The target is large ribosomal subunit protein uL18 from Beijerinckia indica subsp. indica.

Target sequence: MAKDIEATERRKARVRRSLRARAYGKPRLSVFRSSKQIYCQIIDDGEGKTLVAASSLEKANREGLKTGATVEAAKIIGKLIAERAVQAGIKDVIFDRGAYMYHGRVKALADGAREGGLNF

Starting nanobody, numbered sequentially: QVQLQESGGGLVQAGGSLRLSCAASGSISSMLFMGWYRQAPGKQRELLASILSGTFITYADSVKDRFTISRDNAKNTVYLQINSLKPEDTAVYYCNSLAPGSSGDLAEYWGQGTQVTVSS

Structure prediction before any mutation:
């Protein structure tokens, strides 16, 4: 009983390690939010560099965005990061929502990023 | 967190120039955004220029041919060079930053501001 569970967990760990090794070649779309703002960036973890970024603060009082508090604002920022990524030759990313739930502004940002040309 | 201190404001004749500084201290390695804003009496705060992740620079259309944002990583300082100043540029100038806070959520940090007064 306990032996079988350990073997299953070792098997799962081997699979997860393999998937992470394969995923290291893709940049990571990382999201941060507060009650008023949303920020995202695409990171090359191998080089430790941010490749592109976008924030609701850079659009404050422009294009109708007063804050990053809304789902619509998050979608606009998702489209923006995707546009910048495509211009930099980046199309395939790993979406990293961190500890956030995949809904609301986080989901809207992801939806906008896909509409803007990112694949994940 | 992050602490921000503006300096470099003052009284200047129309047509003159100033260089504003925003020195950052504290947990600065995680900063994601640095921006310059201004607020004239009775008016809304206006975004002027921003740097995302130290690399992506944006400007408000109203100032893009007169103002230049730059960064000195060794001093953890962001500058705003403001040229060809006009009386309508009179305002308190603020810098701000976004960084993950202690909870991991995005936090905004603001300096106290520096006064710029342009005489005709």
């Amino acid at each position: 009983m306990a032996k079988d569970i350990e073997a299953t967990e070792r098997r799962k760990a081997r699979v997860r390690r393999s998937l992470r090794a394969r995923a290291y070649g893709k940049p990571r779309l990382s999201v941060f939010r507060s009650s008023k703002q949303i920020y995202c960036q695409i990171i090359d973890d191998g080089e430790g560099k941010t490749l592109v970024a976008a924030s609701s603060l850079e659009k404050a009082n422009r294009e109708g965005l007063k804050t990053g508090a809304t789902v619509e604002a998050a979608k606009i920022i998702g489209k923006l990061i995707a546009e910048r990524a495509v211009q930099a030759g980046i199309k395939d990313v790993i979406f990293d929502r961190g500890a956030y739930m995949y809904h609301g502004r986080v989901k809207a940002l992801a939806d906008g990023a896909r509409e803007g040309g990112l694949n994940f | 967190q992050v602490q921000l201190q503006e300096s470099g404001g003052g009284l200047v004749q129309a047509g003159g120039s100033l260089r504003l500084s925003c020195a950052a201290s504290g947990s600065i390695s995680s900063m994601l955004f640095m921006g310059w804003y201004r607020q004239a009496p009775g008016k809304q705060r206006e975004l002027l220029a921003s740097i995302l992740s130290g690399t992506f620079i944006t400007y408000a259309d109203s100032v893009k041919d007169r103002f230049t944002i730059s960064r000195d990583n060794a001093k953890n300082t962001v500058y705003l060079q403001i040229n060809s100043l006009k009386p309508e540029d009179t305002a308190v100038y603020y810098c701000n930053s976004l960084a993950p806070g202690s909870s991991g959520d995005l936090a905004e940090y603001w300096g106290q501001g520096t006064q710029v007064t342009v005489s005709s």

All structures and binding outcomes here are computed predictions, not measurements.

What does p.Ser53Arg/p.Phe56Ile do in CDR2, where Ser53 hydrogen-bonds to target Tyr39 and Gln41 and binder Phe56 grazes target Ala53?

Predicted affinity is far lower, with no reliable pose. Arginine may be too large for the serine's site, though neither mutation is tested alone.

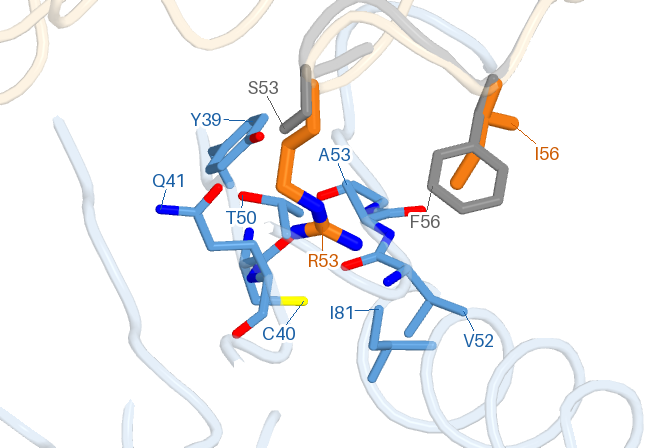
Overlay of p.Ser53Arg/p.Phe56Ile on the earlier pose near target Tyr39 and Gln41, with old side chains gray, new ones orange and target residues blue. Dashes in these pictures mark polar contacts in a single prediction; the text counts only contacts that most of the models share.

How does p.Ser103Gly/p.Gly104Arg fare in CDR3, where Ser103 lacks steady contacts and Gly104 brushes target Phe32 and Tyr100?

It is expected to enhance affinity and becomes the best design so far. Arg104 forms a salt bridge with target Asp96, lies against Phe32 and Tyr100, and pairs backbones with Arg33. Gly103 makes no steady contact, so the arginine probably drives the gain, despite nearby positive target Arg28.

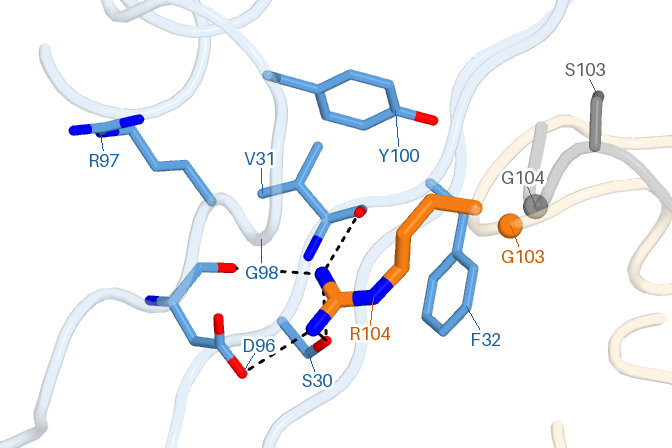
Mutations p.Ser103Gly/p.Gly104Arg with target Phe32, Asp96 and Tyr100.

Binder Asn96 grazes target Leu57, and binder Leu98 rests against it. What follows from p.Asn96Leu/p.Leu98Trp?

The mutant is inferior by the score. Trp98 additionally reaches target Gln37, Ile38 and Tyr39, but binder Leu32 loses its backbone hydrogen bond to that tyrosine. The bulky indole may disturb the neighboring fit.

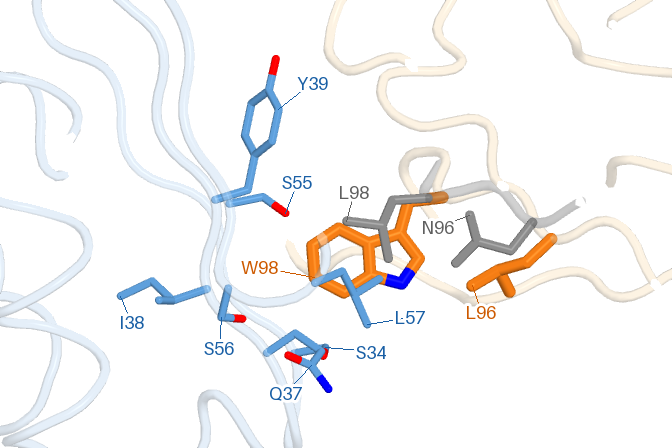
Mutations p.Asn96Leu/p.Leu98Trp with target Tyr39 and Leu57.

What about p.Phe56Met/p.Ser102Pro/p.Leu106Ile? Phe56 touches target Arg84, Ser102 has no steady partner, and Leu106 contacts target Phe32, Arg33, Gln37 and Ile38.

Predicted affinity is higher, and all three mutations carry forward. Met56 adds target Val52 and Ala53, while Ile106 trades target Ile38 for Ser34. Flexible methionine may fit better and Pro102 may stiffen the loop, but their contributions cannot be separated.

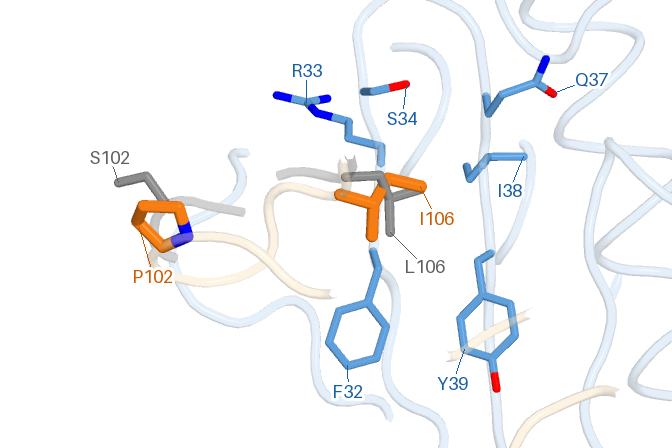
Mutations p.Ser102Pro/p.Leu106Ile with target Phe32, Ser34 and Gln37.

Binder Leu52 sits against target Ala53 and Ala54, while binder Ser53 hydrogen-bonds to target Tyr39 and Gln41. How does p.Leu52Phe/p.Ser53Ala compare?

It is expected to reduce affinity sharply, and no dependable pose emerges. The added bulk and the missing hydroxyl could both contribute.

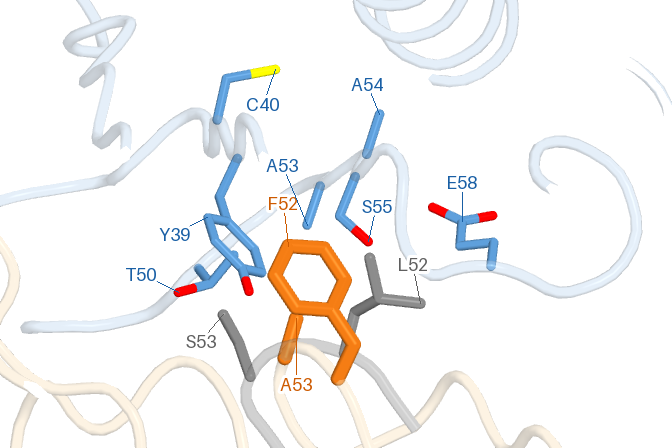
Mutations p.Leu52Phe/p.Ser53Ala with target Tyr39 and Ala53.

What happens with p.Leu52Phe/p.Ser53Ala/p.Asp105Glu, which also replaces an aspartate skimming target Arg33 and Tyr100?

By the score, it is far inferior. The pose shifts: Phe52 adds target Tyr39 and Ser55, but the serine's hydrogen bonds vanish and binder Leu32 leaves target Phe32 and Tyr39. That displacement plausibly outweighs the new packing.

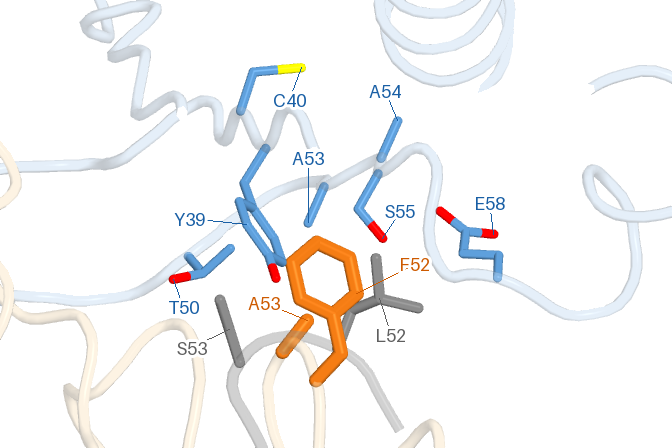
Mutations p.Leu52Phe/p.Ser53Ala with target Tyr39 and Ser55.

And p.Leu52Phe/p.Gly101Leu, which alters the same leucine and a CDR3 glycine without steady contacts?

Predicted affinity is much lower, and the pose is uncertain. Binder Ser53 is retained here, so suspicion falls on the phenylalanine.

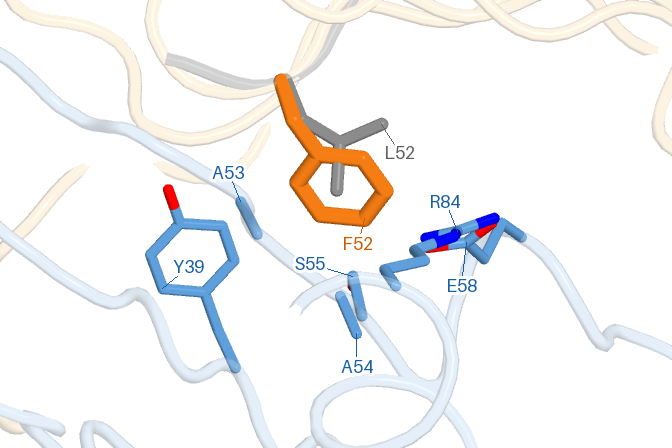
Mutation p.Leu52Phe overlaid on the earlier pose near target Ala53 and Ala54.

Binder Thr55 and Asn96 skim target Thr50 and Leu57, respectively, and binder Arg104 pairs with target Asp96. What does p.Thr55Val/p.Asn96Ser/p.Arg104Lys do?

This mutant is expected to reduce affinity greatly. Val55 settles against target Thr50, but Lys104 keeps only target Tyr100, losing the salt bridge. Positive charge alone apparently cannot replace arginine's flat, hydrogen-bonding guanidinium group.

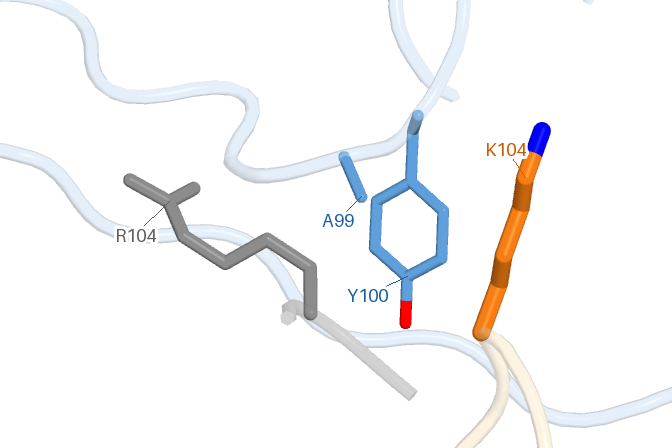
Mutation p.Arg104Lys near target Tyr100, with the old binder overlaid on the new pose.

How does p.Phe33Ala/p.Ser53Tyr/p.Glu108Pro fare? Phe33 in CDR1 covers target Ser55, Leu57 and Glu58, while binder Ser53 bonds to target Tyr39 and Gln41, and Glu108 to target Gln37.

It is far inferior by the score and has no trustworthy pose. Disturbing three contact sites together probably removes too much support.

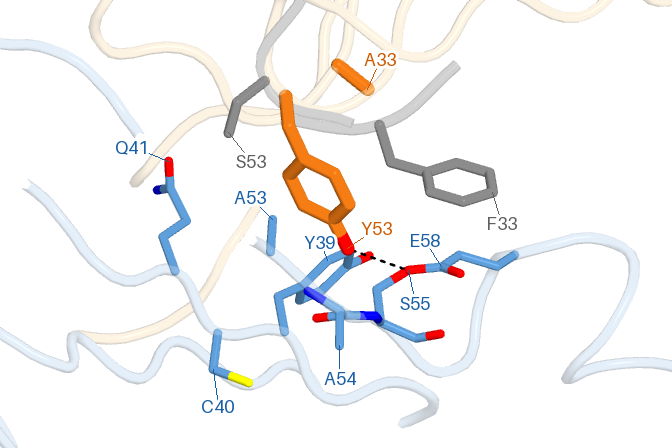
Mutations p.Phe33Ala/p.Ser53Tyr with target Tyr39, Ser55 and Glu58.

Binder Gly101 has no steady partner, and Asp105 only brushes target Arg33 and Tyr100. What comes of p.Gly101Leu/p.Asp105Glu?

Predicted affinity is much higher, making this the best design so far. The contacts do not explain why: Leu101 touches nothing steadily, and Glu105 remains peripheral. Both mutations appeared earlier beside Phe52, which may have masked a benefit.

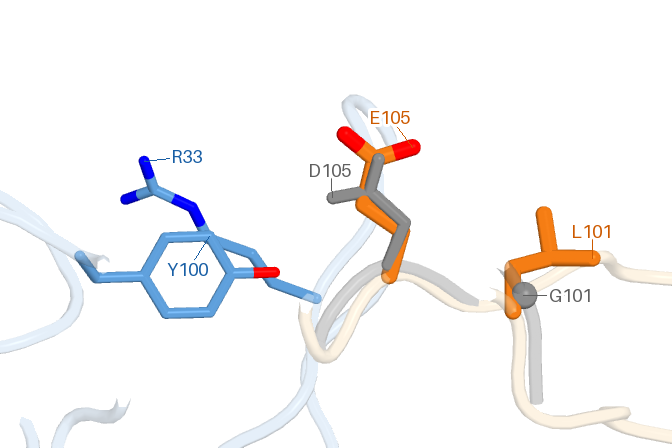
Mutations p.Gly101Leu/p.Asp105Glu with target Arg33 and Tyr100.

What does p.Leu52Phe/p.Ser53Ala/p.Thr55Gly do, replacing the earlier CDR2 pair along with the threonine that skims target Thr50?

Predicted affinity is about unchanged, and the mutant is not kept. Phe52 and binder Leu98 gain packing against target Tyr39, perhaps offsetting the serine's lost hydrogen bonds.

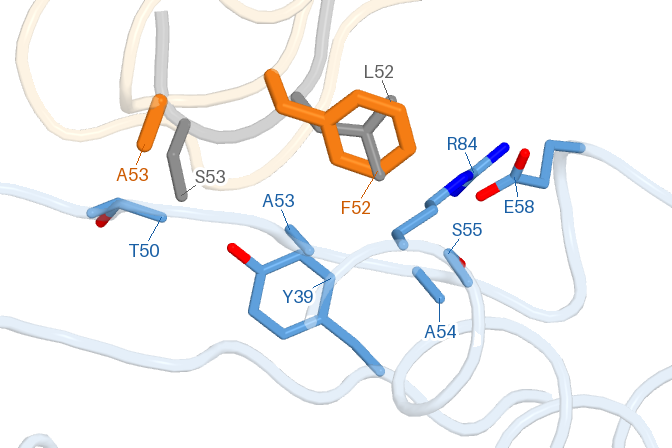
Mutations p.Leu52Phe/p.Ser53Ala with target Tyr39 and Thr50.

What about p.Phe33Leu/p.Thr58Asn/p.Ile106Val? Phe33 contacts target Ser55 and Leu57, Thr58 grazes target Glu58 and Arg84, and Ile106 lies along target Phe32 to Ser34 and Gln37.

The score rates it far inferior, and its placement is unreliable. Shrinking two hydrophobic side chains may loosen both patches.

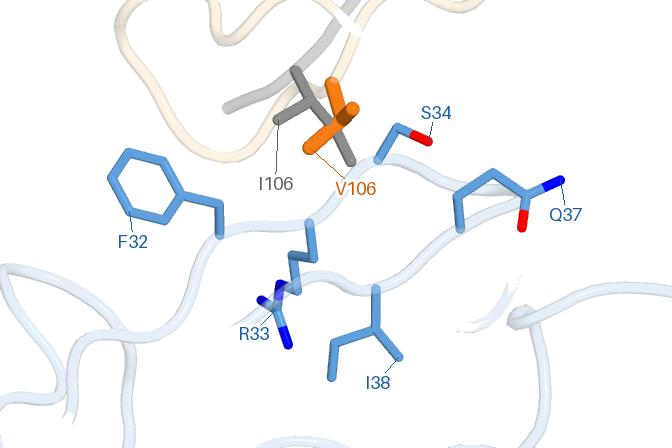
Mutation p.Ile106Val overlaid on the earlier pose near target Phe32 and Gln37.

How does p.Leu52Phe/p.Ser53Ala behave in the present background, where Leu52 touches target Ala53, Ala54 and Glu58 and binder Ser53 retains its hydrogen bonds?

It is expected to reduce affinity steeply, with no convincing pose. The mutant that also carried Gly55 held level, so glycine's flexibility may let the loop accommodate this pair.

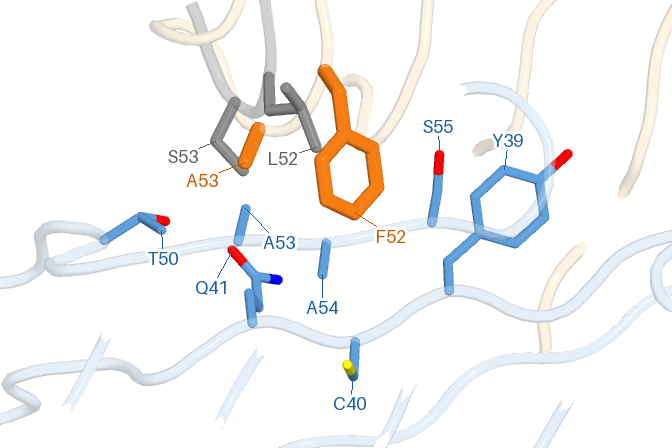
Mutations p.Leu52Phe/p.Ser53Ala with target Tyr39 and Gln41.

What if p.Leu52Phe/p.Thr55Gly changes that leucine and the threonine beside target Thr50, leaving binder Ser53 in place?

The score is roughly level, so the best design so far stands. Phe52 gains target Tyr39, yet Ser53 loses both hydrogen bonds. The ring's packing and the serine's bonding may be competing ways to engage this patch.

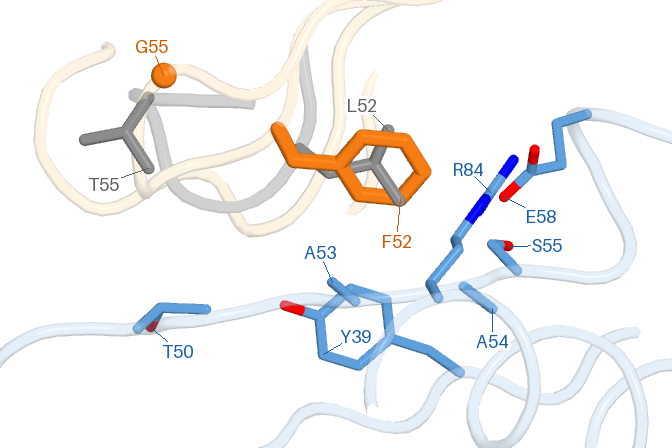
Mutations p.Leu52Phe/p.Thr55Gly with target Tyr39 and Thr50.

Binder Phe33, Arg104 and Ile106 engage target Leu57, Asp96 and Phe32, respectively, among others. What follows from p.Phe33Leu/p.Arg104Tyr/p.Ile106Gln?

Predicted affinity is far lower, and no clear pose forms. Removing a salt-bridging charge while placing polar glutamine at a packing site is a plausible cause.

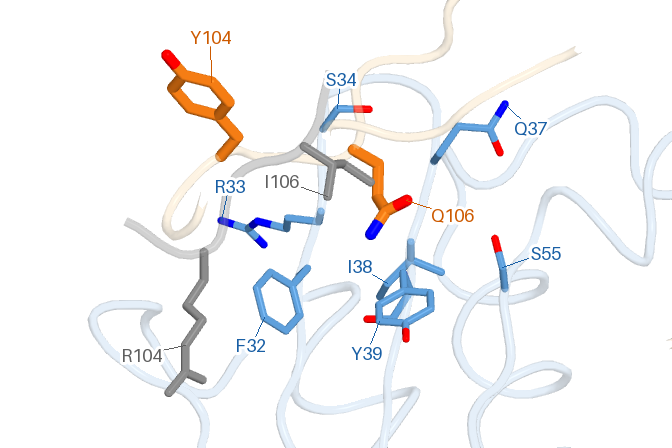
Mutations p.Arg104Tyr/p.Ile106Gln overlaid on the earlier pose near target Phe32 and Arg33.

How does p.Phe33His/p.Thr58Ser/p.Glu105Gly compare, given that Phe33 rests on target Ser55 and Leu57 while the other two make only glancing contacts?

It is markedly inferior by the score, although His33 hydrogen-bonds to target Ser55 and the Gly105 backbone to target Tyr100. A less hydrophobic ring or a floppier CDR3 may cost more than these bonds return.

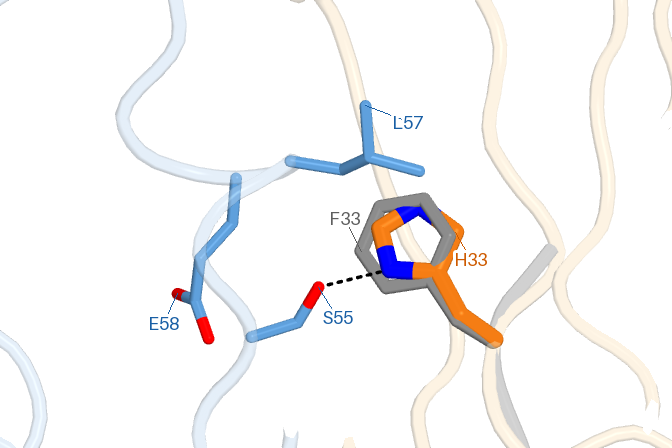
Mutation p.Phe33His with target Ser55, Leu57 and Glu58.

What does p.Thr58Ala/p.Arg104His/p.Ile106Val do, where Thr58 skims target Glu58, Arg104 pairs with target Asp96 and Ile106 reaches target Gln37?

Much lower affinity is predicted. His104 and Val106 preserve backbone pairing with target Arg33, but all three contacts just named disappear. The salt bridge is likely an important loss.

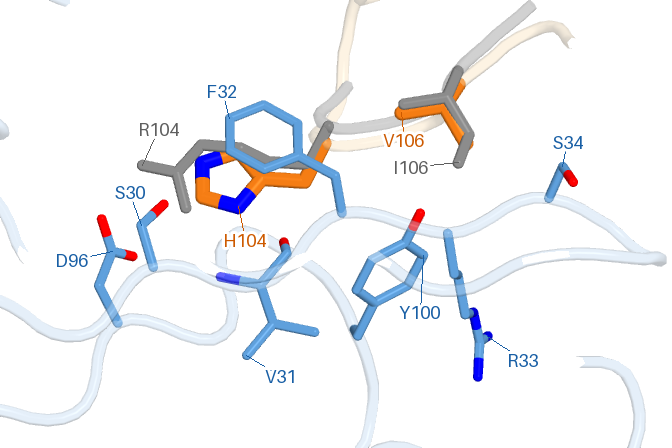
Mutations p.Arg104His/p.Ile106Val with target Phe32, Arg33 and Asp96.

And p.Thr55Glu/p.Arg104Tyr, which replaces the threonine grazing target Thr50 and the arginine paired with target Asp96?

It is expected to reduce affinity. Glu55 finds no steady partner, while Tyr104 keeps the aromatic packing and hydrogen-bonds to target Arg28 and Asp96. These neutral bonds may only partly replace the salt bridge.

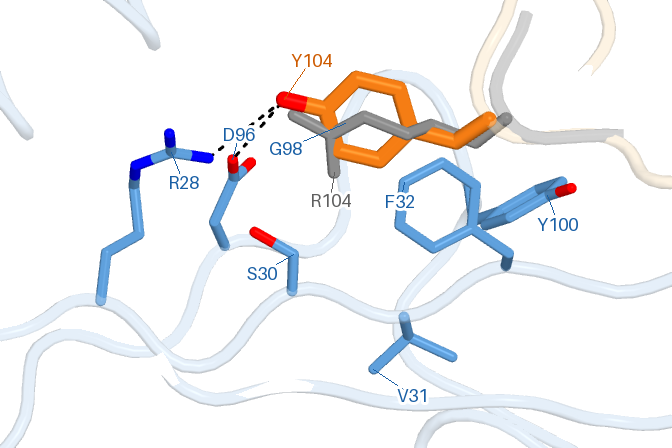
Mutation p.Arg104Tyr with target Arg28, Asp96 and Tyr100.

Binder Leu32 lies against target Phe32 and Tyr39, and Ile106 spans target Phe32 to Ser34 and Gln37. How does p.Leu32Ile/p.Ile106Val fare?

Predicted affinity is far lower. Ile32 keeps both partners, while the shorter Val106 loses target Gln37 and binder Gln44 loses target Asn61. These modest changes do not fully explain so large a drop.

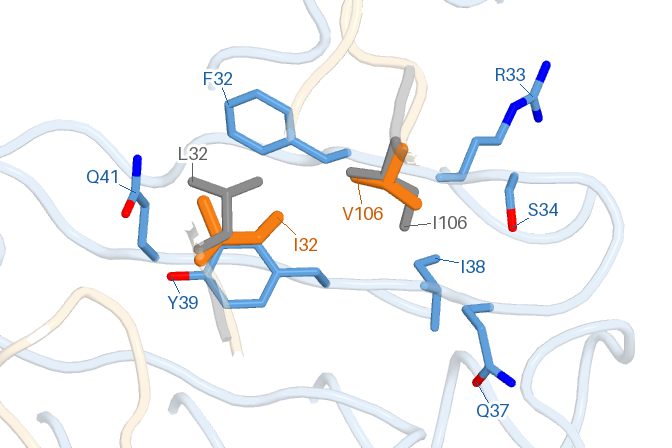
Mutations p.Leu32Ile/p.Ile106Val with target Phe32, Gln37 and Tyr39.

The best design overall carries p.Phe56Met/p.Gly101Leu/p.Ser102Pro/p.Ser103Gly/p.Gly104Arg/p.Asp105Glu/p.Leu106Ile, with a confidently modelled interface and far higher predicted affinity than the start.

Final sequence: QVQLQESGGGLVQAGGSLRLSCAASGSISSMLFMGWYRQAPGKQRELLASILSGTMITYADSVKDRFTISRDNAKNTVYLQINSLKPEDTAVYYCNSLAPLPGREIAEYWGQGTQVTVSS

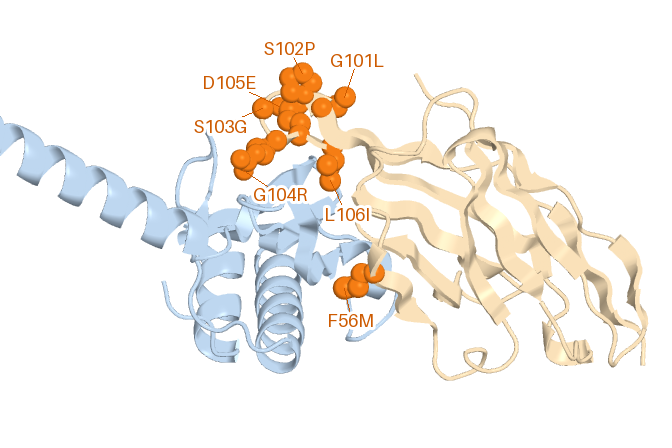
The final complex, with the target pale blue, the binder pale orange and mutated side chains as orange spheres.

The predictions favor a CDR3 that pairs backbones with target Arg33. Within it, they favor Arg104 to reach target Asp96, Phe32 and Tyr100, Ile106 to pack along that strand, and Glu108 to hydrogen-bond to target Gln37. Binder Leu101 and Glu105 are favored together despite scant contact.

Elsewhere, the preferred binder places hydrophobic Leu32 on target Phe32 and Tyr39, Phe33 and Leu98 on target Leu57, Leu52 on target Ala53 and Ala54, and Met56 on target Val52 and Arg84. Its small, polar Ser53 bonds to target Tyr39 and Gln41.

The predictions disfavor replacing binder Arg104 or Phe33, enlarging Ser53 or Leu98, shortening Ile106, and introducing Phe52 without Gly55, although these warnings all rest on mutants with several changes.